Q: The target is Pep a2 from Streptomyces: MKTAVPCYYHLDVEVSPERVGQVRRILAAHLRLWDLETLVEPVCGGAELLLKAIDEHARDKNTSIELWWNGQHLITAVAENDSELRPDLDLRACLERIAAMSDGWGCCATDTGSKVIWFSQRARAGERVPLVPTAPEPTLREVLQVPREMPVAVLAATTADGGC

The starting minibinder is: GEEASSPLSYEVYFTIPADASEEAALEVLREIREFARDVAAKTSREARLRALLGKLSPSLSERVREEYESLLREFGQ

Backbone model:
């Protein structure tokens, strides 16, 4: 059997309406590369929702997007850098939609004040995760410290109503 | 002090695995190239591509490898 394969992608982007479309295409291409076609719509849709909300509400449009596979869930994480943005207030409608379409989600802050909003999608029965020879080290995964078993629903319930 | 965080900058990392189809791998490379070209062409916010890093399985087709190497040469990586 081949080595375990974390799918990984990282992109820094300054959000704009044009960039949202570009990011969607890049993510869809990666999901197809990884043989995860069934995840294209929920992952790209969730990322699009987050990026559009950041574009609408944030003054600092700089973001980072990472995707990684933790063995059973694909994690999509978006870091935003606007010190004045309050995700639990400014992005509430967006977060409610993400919660409805995901298997887990949450929001946390980094030591530098960036907020990371993340959501997860479980692989469907019968899907195969692609094999890669090596995986790059994802920066947002390190910040999130997300466990392999994905007990993130506790964080999502807390951050969704209590503020980030 | 000086600005503590990187200003407008872009980093792109990707991996193309050994079992990727040629078509799927080329699609990824094309989309990354289009994004990188757009970043390079649009500097009104002084955004710059800082790093473009890819890892390809050695078993991928020569066409995929050539497109990847061409992408890296285009952006000085």
């Amino acid at each position: 059997m081949k080595t375990a394969v974390p799918c990984y992608y990282h992109l820094d982007v300054e959000v704009s309406p044009e960039r949202v479309g570009q990011v969607r295409r890049i993510l869809a291409a990666h999901l197809r590369l990884w043989d995860l076609e069934t995840l294209v719509e929920p992952v790209c849709g969730g990322a699009e929702l987050l990026l559009k909300a950041i574009d609408e509400h944030a003054r600092d449009k700089n973001t980072s997007i990472e995707l990684w596979w933790n063995g059973q869930h694909l994690i999509t994480a978006v870091a935003e850098n606007d010190s004045e943005l309050r995700p639990d207030l400014d992005l509430r409608a967006c977060l409610e939609r993400i919660a409805a379409m995901s298997d887990g989600w949450g929001c946390c802050a980094t030591d530098t004040g960036s907020k990371v909003i993340w959501f997860s999608q479980r692989a469907r029965a019968g899907e195969r995760v692609p094999l890669v020879p090596t995986a790059p080290e994802p920066t947002l995964r390190e910040v999130l410290q997300v466990p392999r078993e994905m007990p993130v629903a506790v964080l999502a319930a807390t951050t969704a109503d209590g503020g980030c | 002090g000086e600005e503590a965080s990187s200003p407008l900058s872009y980093e792109v990392y990707f991996t193309i695995p050994a079992d990727a189809s040629e078509e799927a791998a080329l699609e990824v490379l094309r989309e990354i190239r289009e994004f990188a070209r757009d970043v390079a062409a649009k500097t009104s916010r002084e955004a710059r591509l800082r790093a473009l890093l890819g890892k390809l399985s050695p078993s991928l087709s020569e066409r995929v490898r050539e497109e990847y190497e061409s992408l890296l040469r285009e952006f000085g990586q």

A: All structures and binding changes here are computed, not measured, and reflect how a structure prediction model judges each variant's interface.

Q: True or false: asparagine in place of Tyr13 in the binder's first strand, with arginine in place of Lys42 in its first helix, costs predicted binding.

A: True, predicted binding falls, so the starting design stays. Neither design docks reliably, leaving no contacts to explain the loss.

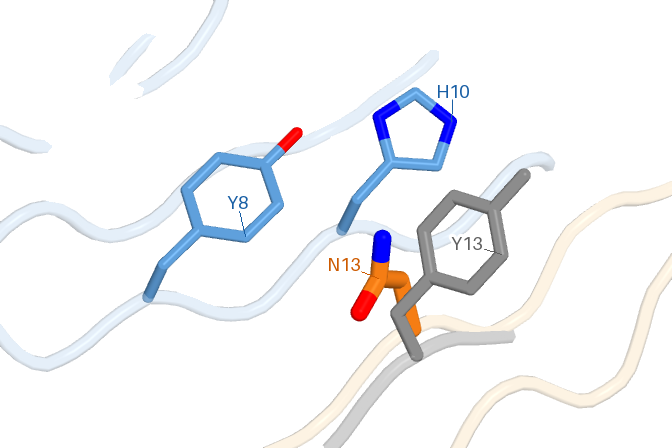
Asparagine in place of Tyr13 near target Tyr8 and His10, with the old side chain gray, the new one orange and target residues blue. Throughout, dashed lines are the polar contacts of just the one model drawn; only those that persist from model to model count as bonds in the text.

Q: Is glycine in place of Ala20, in a binder loop, a predicted upgrade?

A: No, a downgrade, and it is dropped. Glycine may loosen the loop, but the binder's placement is uncertain before and after.

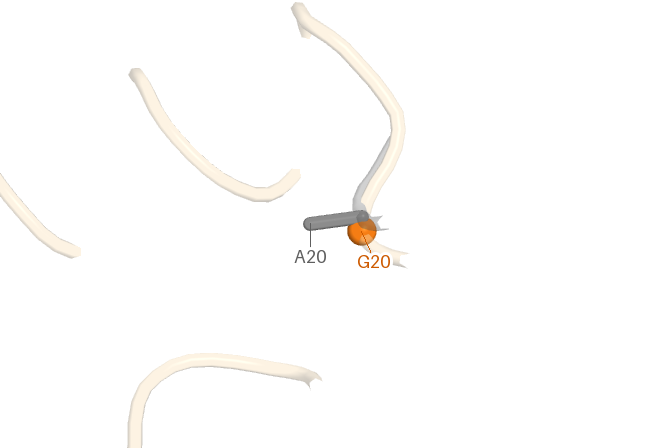
Glycine in place of Ala20, with the old binder laid onto the new pose.

Q: Do phenylalanine in place of loop residue Leu8 and glycine in place of first-strand Val12 push the binder's expected affinity up or down?

A: Neither direction, it seems, and neither is kept. With no dependable docking for either design, the tie says little about these side chains.

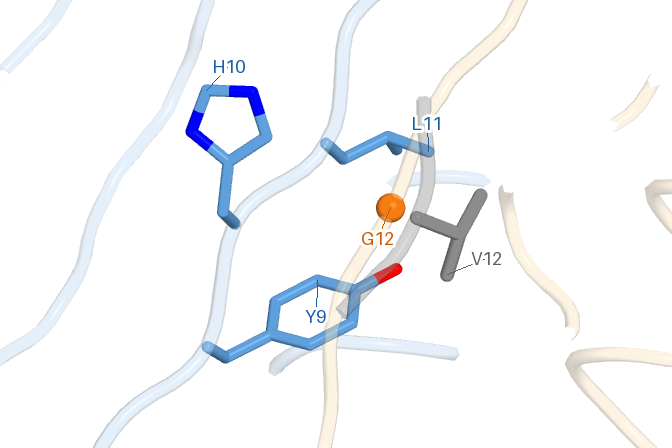
Glycine in place of Val12, near target Tyr9, His10 and Leu11.

Q: Where does the variant with tryptophan in place of Glu31, in the first helix, stand in predicted binding?

A: Behind the starting design, which remains the best design so far. A bulky ring replaces a negative charge, but neither complex is clear enough to show why that hurts.

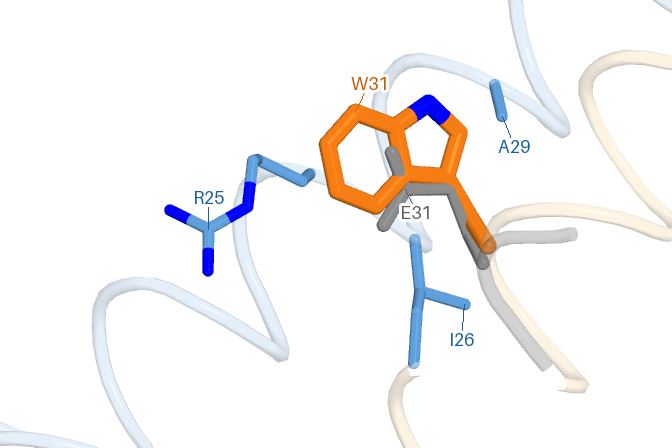
Tryptophan in place of Glu31, near target Arg25, Ile26 and Ala29.

Q: Do lysine in place of Glu11 and isoleucine in place of Tyr13, both in the first strand, make the binder less effective?

A: No, it is predicted to be about equally effective, and the starting design stays. Reversing a charge and adding a strand-friendly side chain leave the docking unresolved.

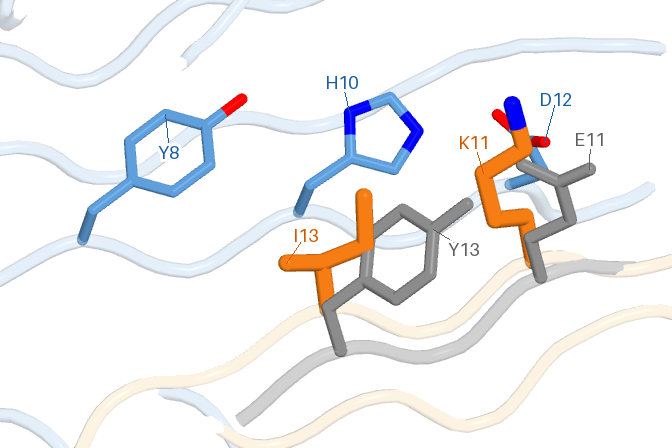
Isoleucine in place of Tyr13 and lysine in place of Glu11, near target Tyr8, His10 and Asp12.

Q: True or false: phenylalanine in place of Lys42, with aspartate in place of second-strand Lys55, costs the binder some binding.

A: True, modelled binding drops, and both are discarded. Two positive charges go, but without a trustworthy placement for either design, the cause is unclear.

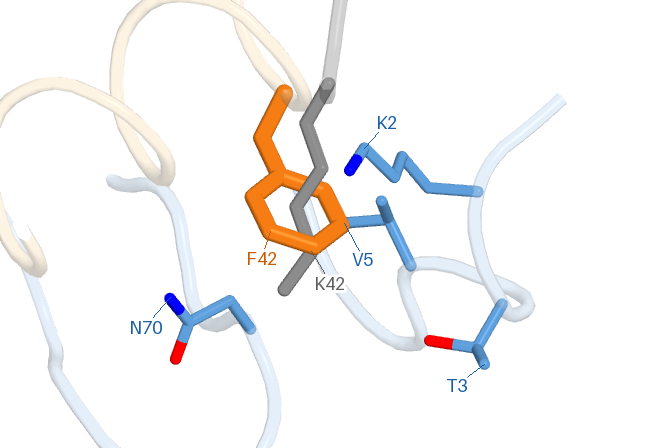
Phenylalanine in place of Lys42, near target Lys2, Thr3, Val5 and Asn70, with the old binder laid onto the new pose.

Q: Is tyrosine in place of first-helix Phe35, with arginine in place of second-strand Leu53, an upgrade?

A: Yes, a large predicted upgrade, and both carry forward. The binder now docks in a definite way. Its Tyr35 lies against target Leu11, Arg19, Gln22 and Ile26 and hydrogen bonds to the backbone of target Asp12. Binder Arg53 makes no consistent contact, though trading a greasy side chain for a charged one could favor this fold or discourage competing placements. This variant cannot separate the two substitutions.

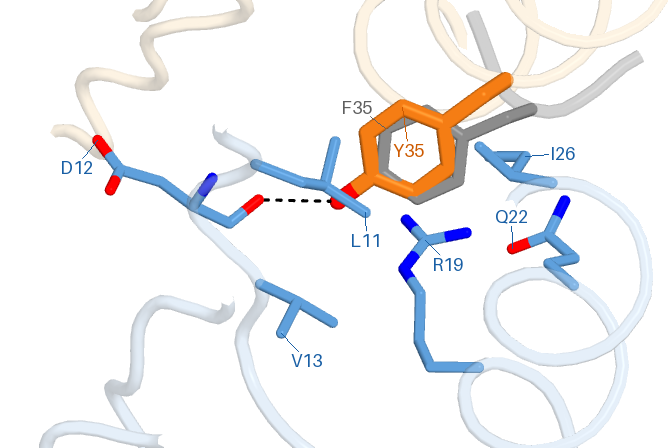
Tyrosine in place of Phe35, near target Leu11, Asp12, Arg19, Gln22 and Ile26.

Q: Do methionine in place of Tyr13 and leucine in place of Thr15, along the binder's first strand, push affinity up or down?

A: Sharply down in the prediction, so neither is kept. Met13 preserves the backbone pairing with target His10 and the contact with target Tyr8. Thr15 nestles against target Val5, Pro6 and Tyr8 and hydrogen bonds to the backbones of the latter two, whereas Leu15 only touches Tyr8. Binder Lys55 also loses target Val5. Leucine's lack of a hydroxyl is a plausible cause, though methionine may contribute.

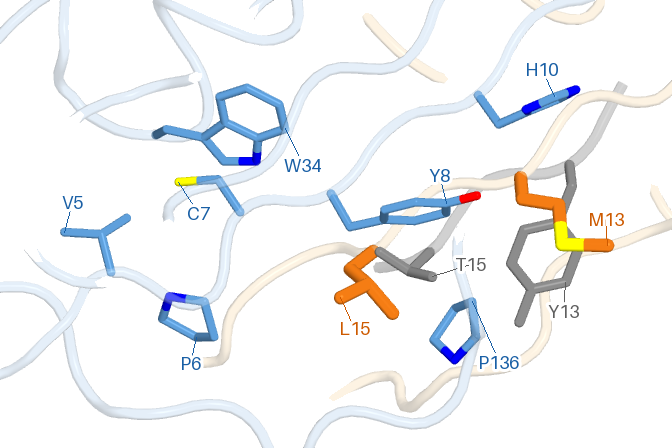
Leucine in place of Thr15 and methionine in place of Tyr13, near target Val5, Pro6, Tyr8 and His10.

Q: Where does the variant with valine in place of Ile32 and arginine in place of Tyr35, both in the first helix, stand?

A: Far behind the best design so far in predicted binding, and it is set aside. Ile32 rests on target His30, and Tyr35 covers target Leu11 and Ile26; with both replaced, reliable docking disappears. Arginine probably suits that hydrophobic patch poorly, and the shorter valine may leave a gap.

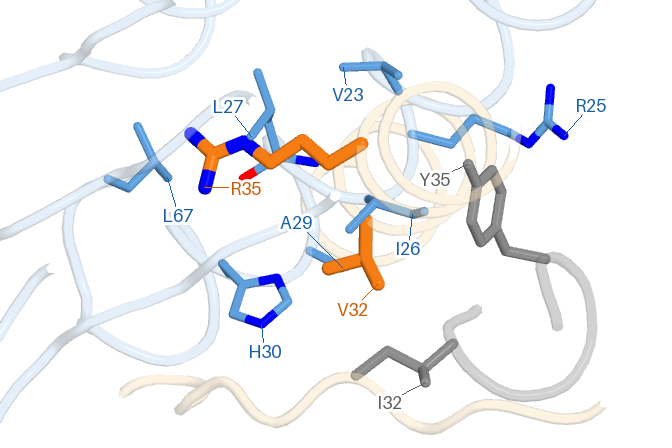
Arginine in place of Tyr35 and valine in place of Ile32, laid onto the earlier design's pose near target Ile26 and His30.

Q: Do leucine in place of Lys42 and proline in place of second-strand Leu56 make the binder less effective?

A: Yes, predicted binding is far weaker, and both are rejected. Lys42 forms a salt bridge with target Glu18, while Leu56 only grazes target Val5. The variant finds no settled position. Leucine cannot make that bridge, and proline may disrupt the strand, so either could be responsible.

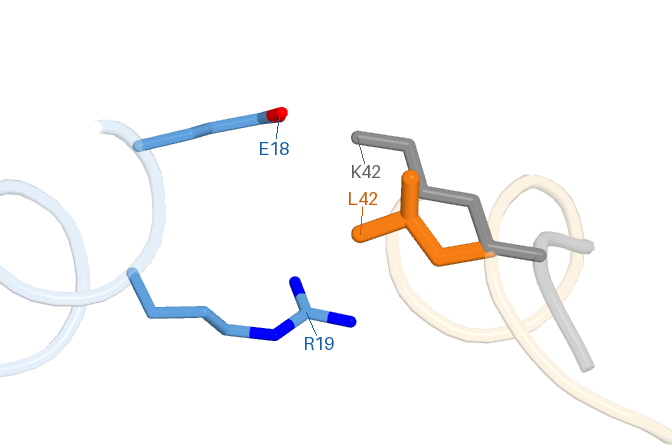
Leucine in place of Lys42, laid onto the earlier design's pose near target Glu18 and Arg19.

Q: True or false: isoleucine in place of Ala25, in the first helix, costs the binder some binding.

A: True, the computed loss is large, so alanine stays. Ala25 just brushes target Leu33, and with isoleucine the docking becomes uncertain. There may be too little room for a larger, branched side chain, which also suits a helix less well.

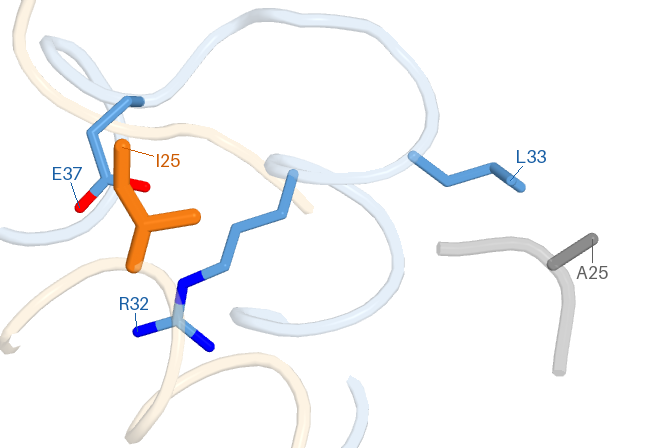
Isoleucine in place of Ala25, laid onto the earlier design's pose near target Arg32, Leu33 and Glu37.

Q: Is glutamate in place of Asp38, in the same helix, an upgrade?

A: No, a large predicted downgrade, so aspartate stays. Asp38 forms a salt bridge with target Arg19 while sitting near the like-charged target Glu18. The variant has no dependable placement. Since the charge is unchanged, the extra length may spoil the bridge or bring the acids closer.

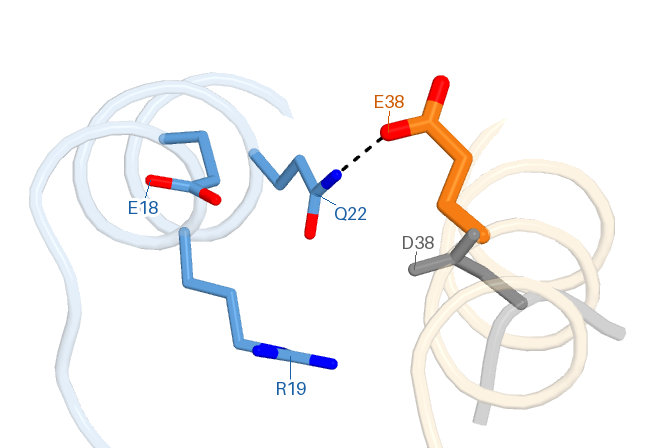
Glutamate in place of Asp38, near target Glu18, Arg19 and Gln22.

Q: Do glutamate in place of Thr15 and phenylalanine in place of Tyr35 push the binder's affinity up or down?

A: Far down, by prediction, and the pair is dropped. Glu15 touches only target Pro6, losing threonine's hydrogen bonds. Phe35 keeps the ring's contacts and adds target Val13, but gives up the bond to target Asp12. Elsewhere, binder Tyr13 gains target Pro136, while binder Pro17 and Lys55 lose target Trp34 and Val5, respectively. The damage looks greater at position 15, though it is not isolated.

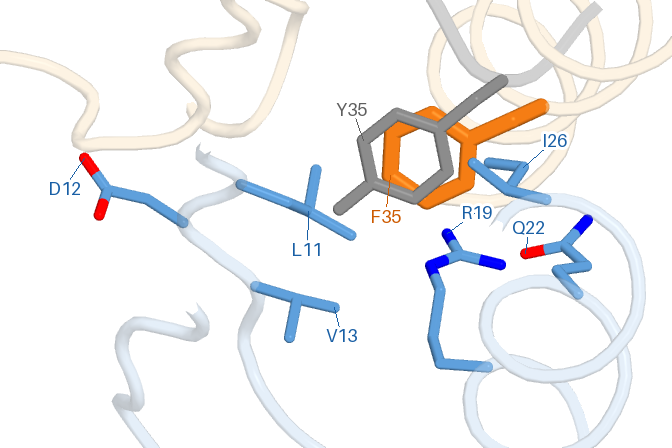
Phenylalanine in place of Tyr35, near target Leu11, Asp12, Val13, Arg19, Gln22 and Ile26.

Q: Where does the variant with serine in place of Glu11 and isoleucine in place of Val12 stand?

A: Ahead in predicted binding, making it the best design so far. Ser11 keeps the backbone hydrogen bonds to target Asp12 while removing a negative charge beside it. Ile12 keeps valine's contact with target Leu11 and also reaches target Tyr9. Binder Tyr13 shifts its contact from target Tyr8 to His10. Less repulsion and fuller hydrophobic contact may both help.

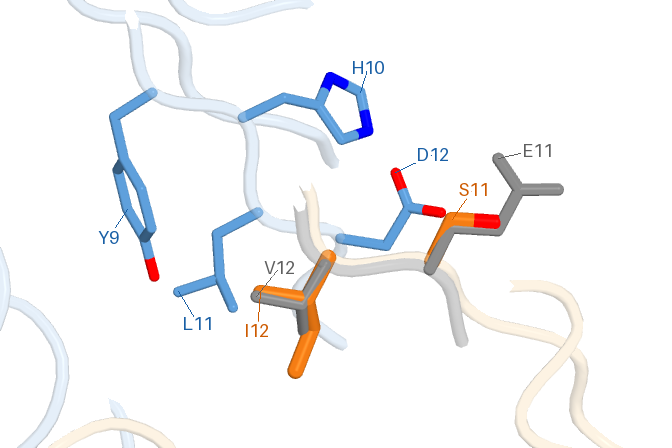
Serine in place of Glu11 and isoleucine in place of Val12, near target Tyr9, His10, Leu11 and Asp12.

Q: Does phenylalanine in place of Tyr35, on its own, make this binder less effective?

A: No, it is predicted to be more effective, and the substitution is kept. The ring still meets target Leu11, Gln22 and Ile26, without the hydrogen bond to target Asp12. Binder Ser11 now rests against Asp12 and exchanges one backbone hydrogen bond for a side-chain one. Binder Tyr10 moves from target Asp12 to Val13, and the side chain of binder Tyr13 leaves target His10. Perhaps tyrosine's hydroxyl does not repay the cost of burying it here.

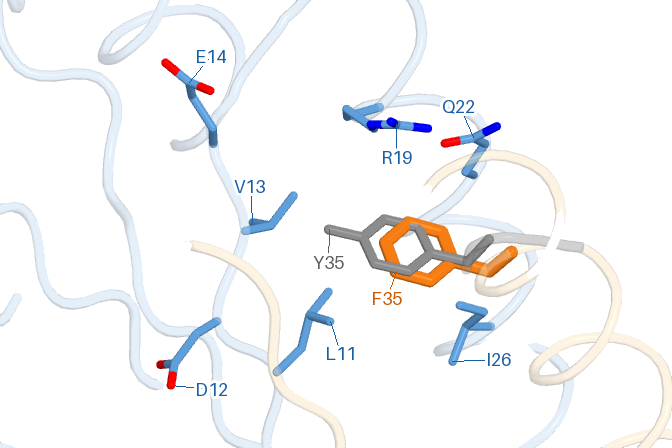
Phenylalanine in place of Tyr35, near target Leu11, Asp12, Val13, Gln22 and Ile26.

Q: Which design is best overall?

A: This one, far ahead of the start in predicted binding: GEEASSPLSYSIYFTIPADASEEAALEVLREIREFARDVAAKTSREARLRALRGKLSPSLSERVREEYESLLREFGQ

It carries serine in place of Glu11, isoleucine in place of Val12 and arginine in place of Leu53. Position 35 is phenylalanine again, which suggests that Arg53 matters to the large gain it shares with tyrosine, although its contacts do not explain how. It also points to Glu15 as the likelier cause of the loss when paired with Phe35. Both inferences cross different sequence backgrounds.

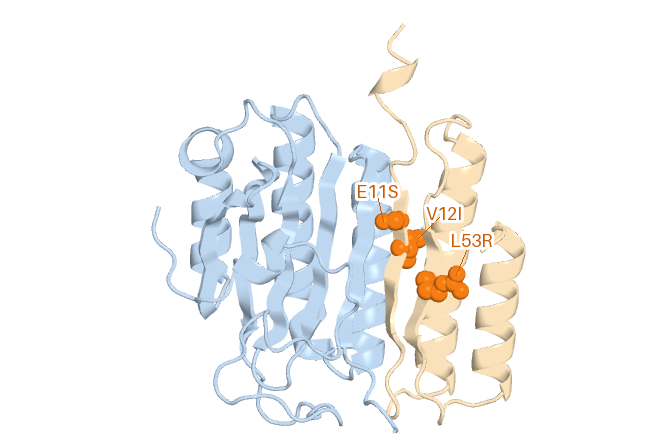
The final complex, with the target pale blue, the binder pale orange and side chains that differ from the start as orange spheres.

Q: What does this target want from a binder?

A: The predictions favor a strand whose positions 11, 13 and 15 pair with the backbone of target Asp12, His10 and Tyr8. They prefer small, neutral Ser11 together with hydrophobic Ile12, and Thr15 with its hydroxyl reaching the target backbone. Binder Ile16, Pro17, Ala20, Ala24 and Val28 gather around target Leu33.

On the helix, they favor a nonpolar aromatic ring at 35 over target Leu11 and Ile26, flanked by complementary charges: binder Glu27, Glu31, Asp38 and Lys42 face target Arg32, Arg25, Arg19 and Glu18, respectively. Binder Asp19 adds a bridge from the loop to target Arg128, and Arg53 seems worth keeping.

They disfavor glycine at binder position 20, isoleucine at 25, tryptophan at 31 and a longer acid at 38. Less certainly, because the evidence comes from paired substitutions, they argue against replacing Thr15 or Lys42, putting arginine at 35, or putting proline at 56.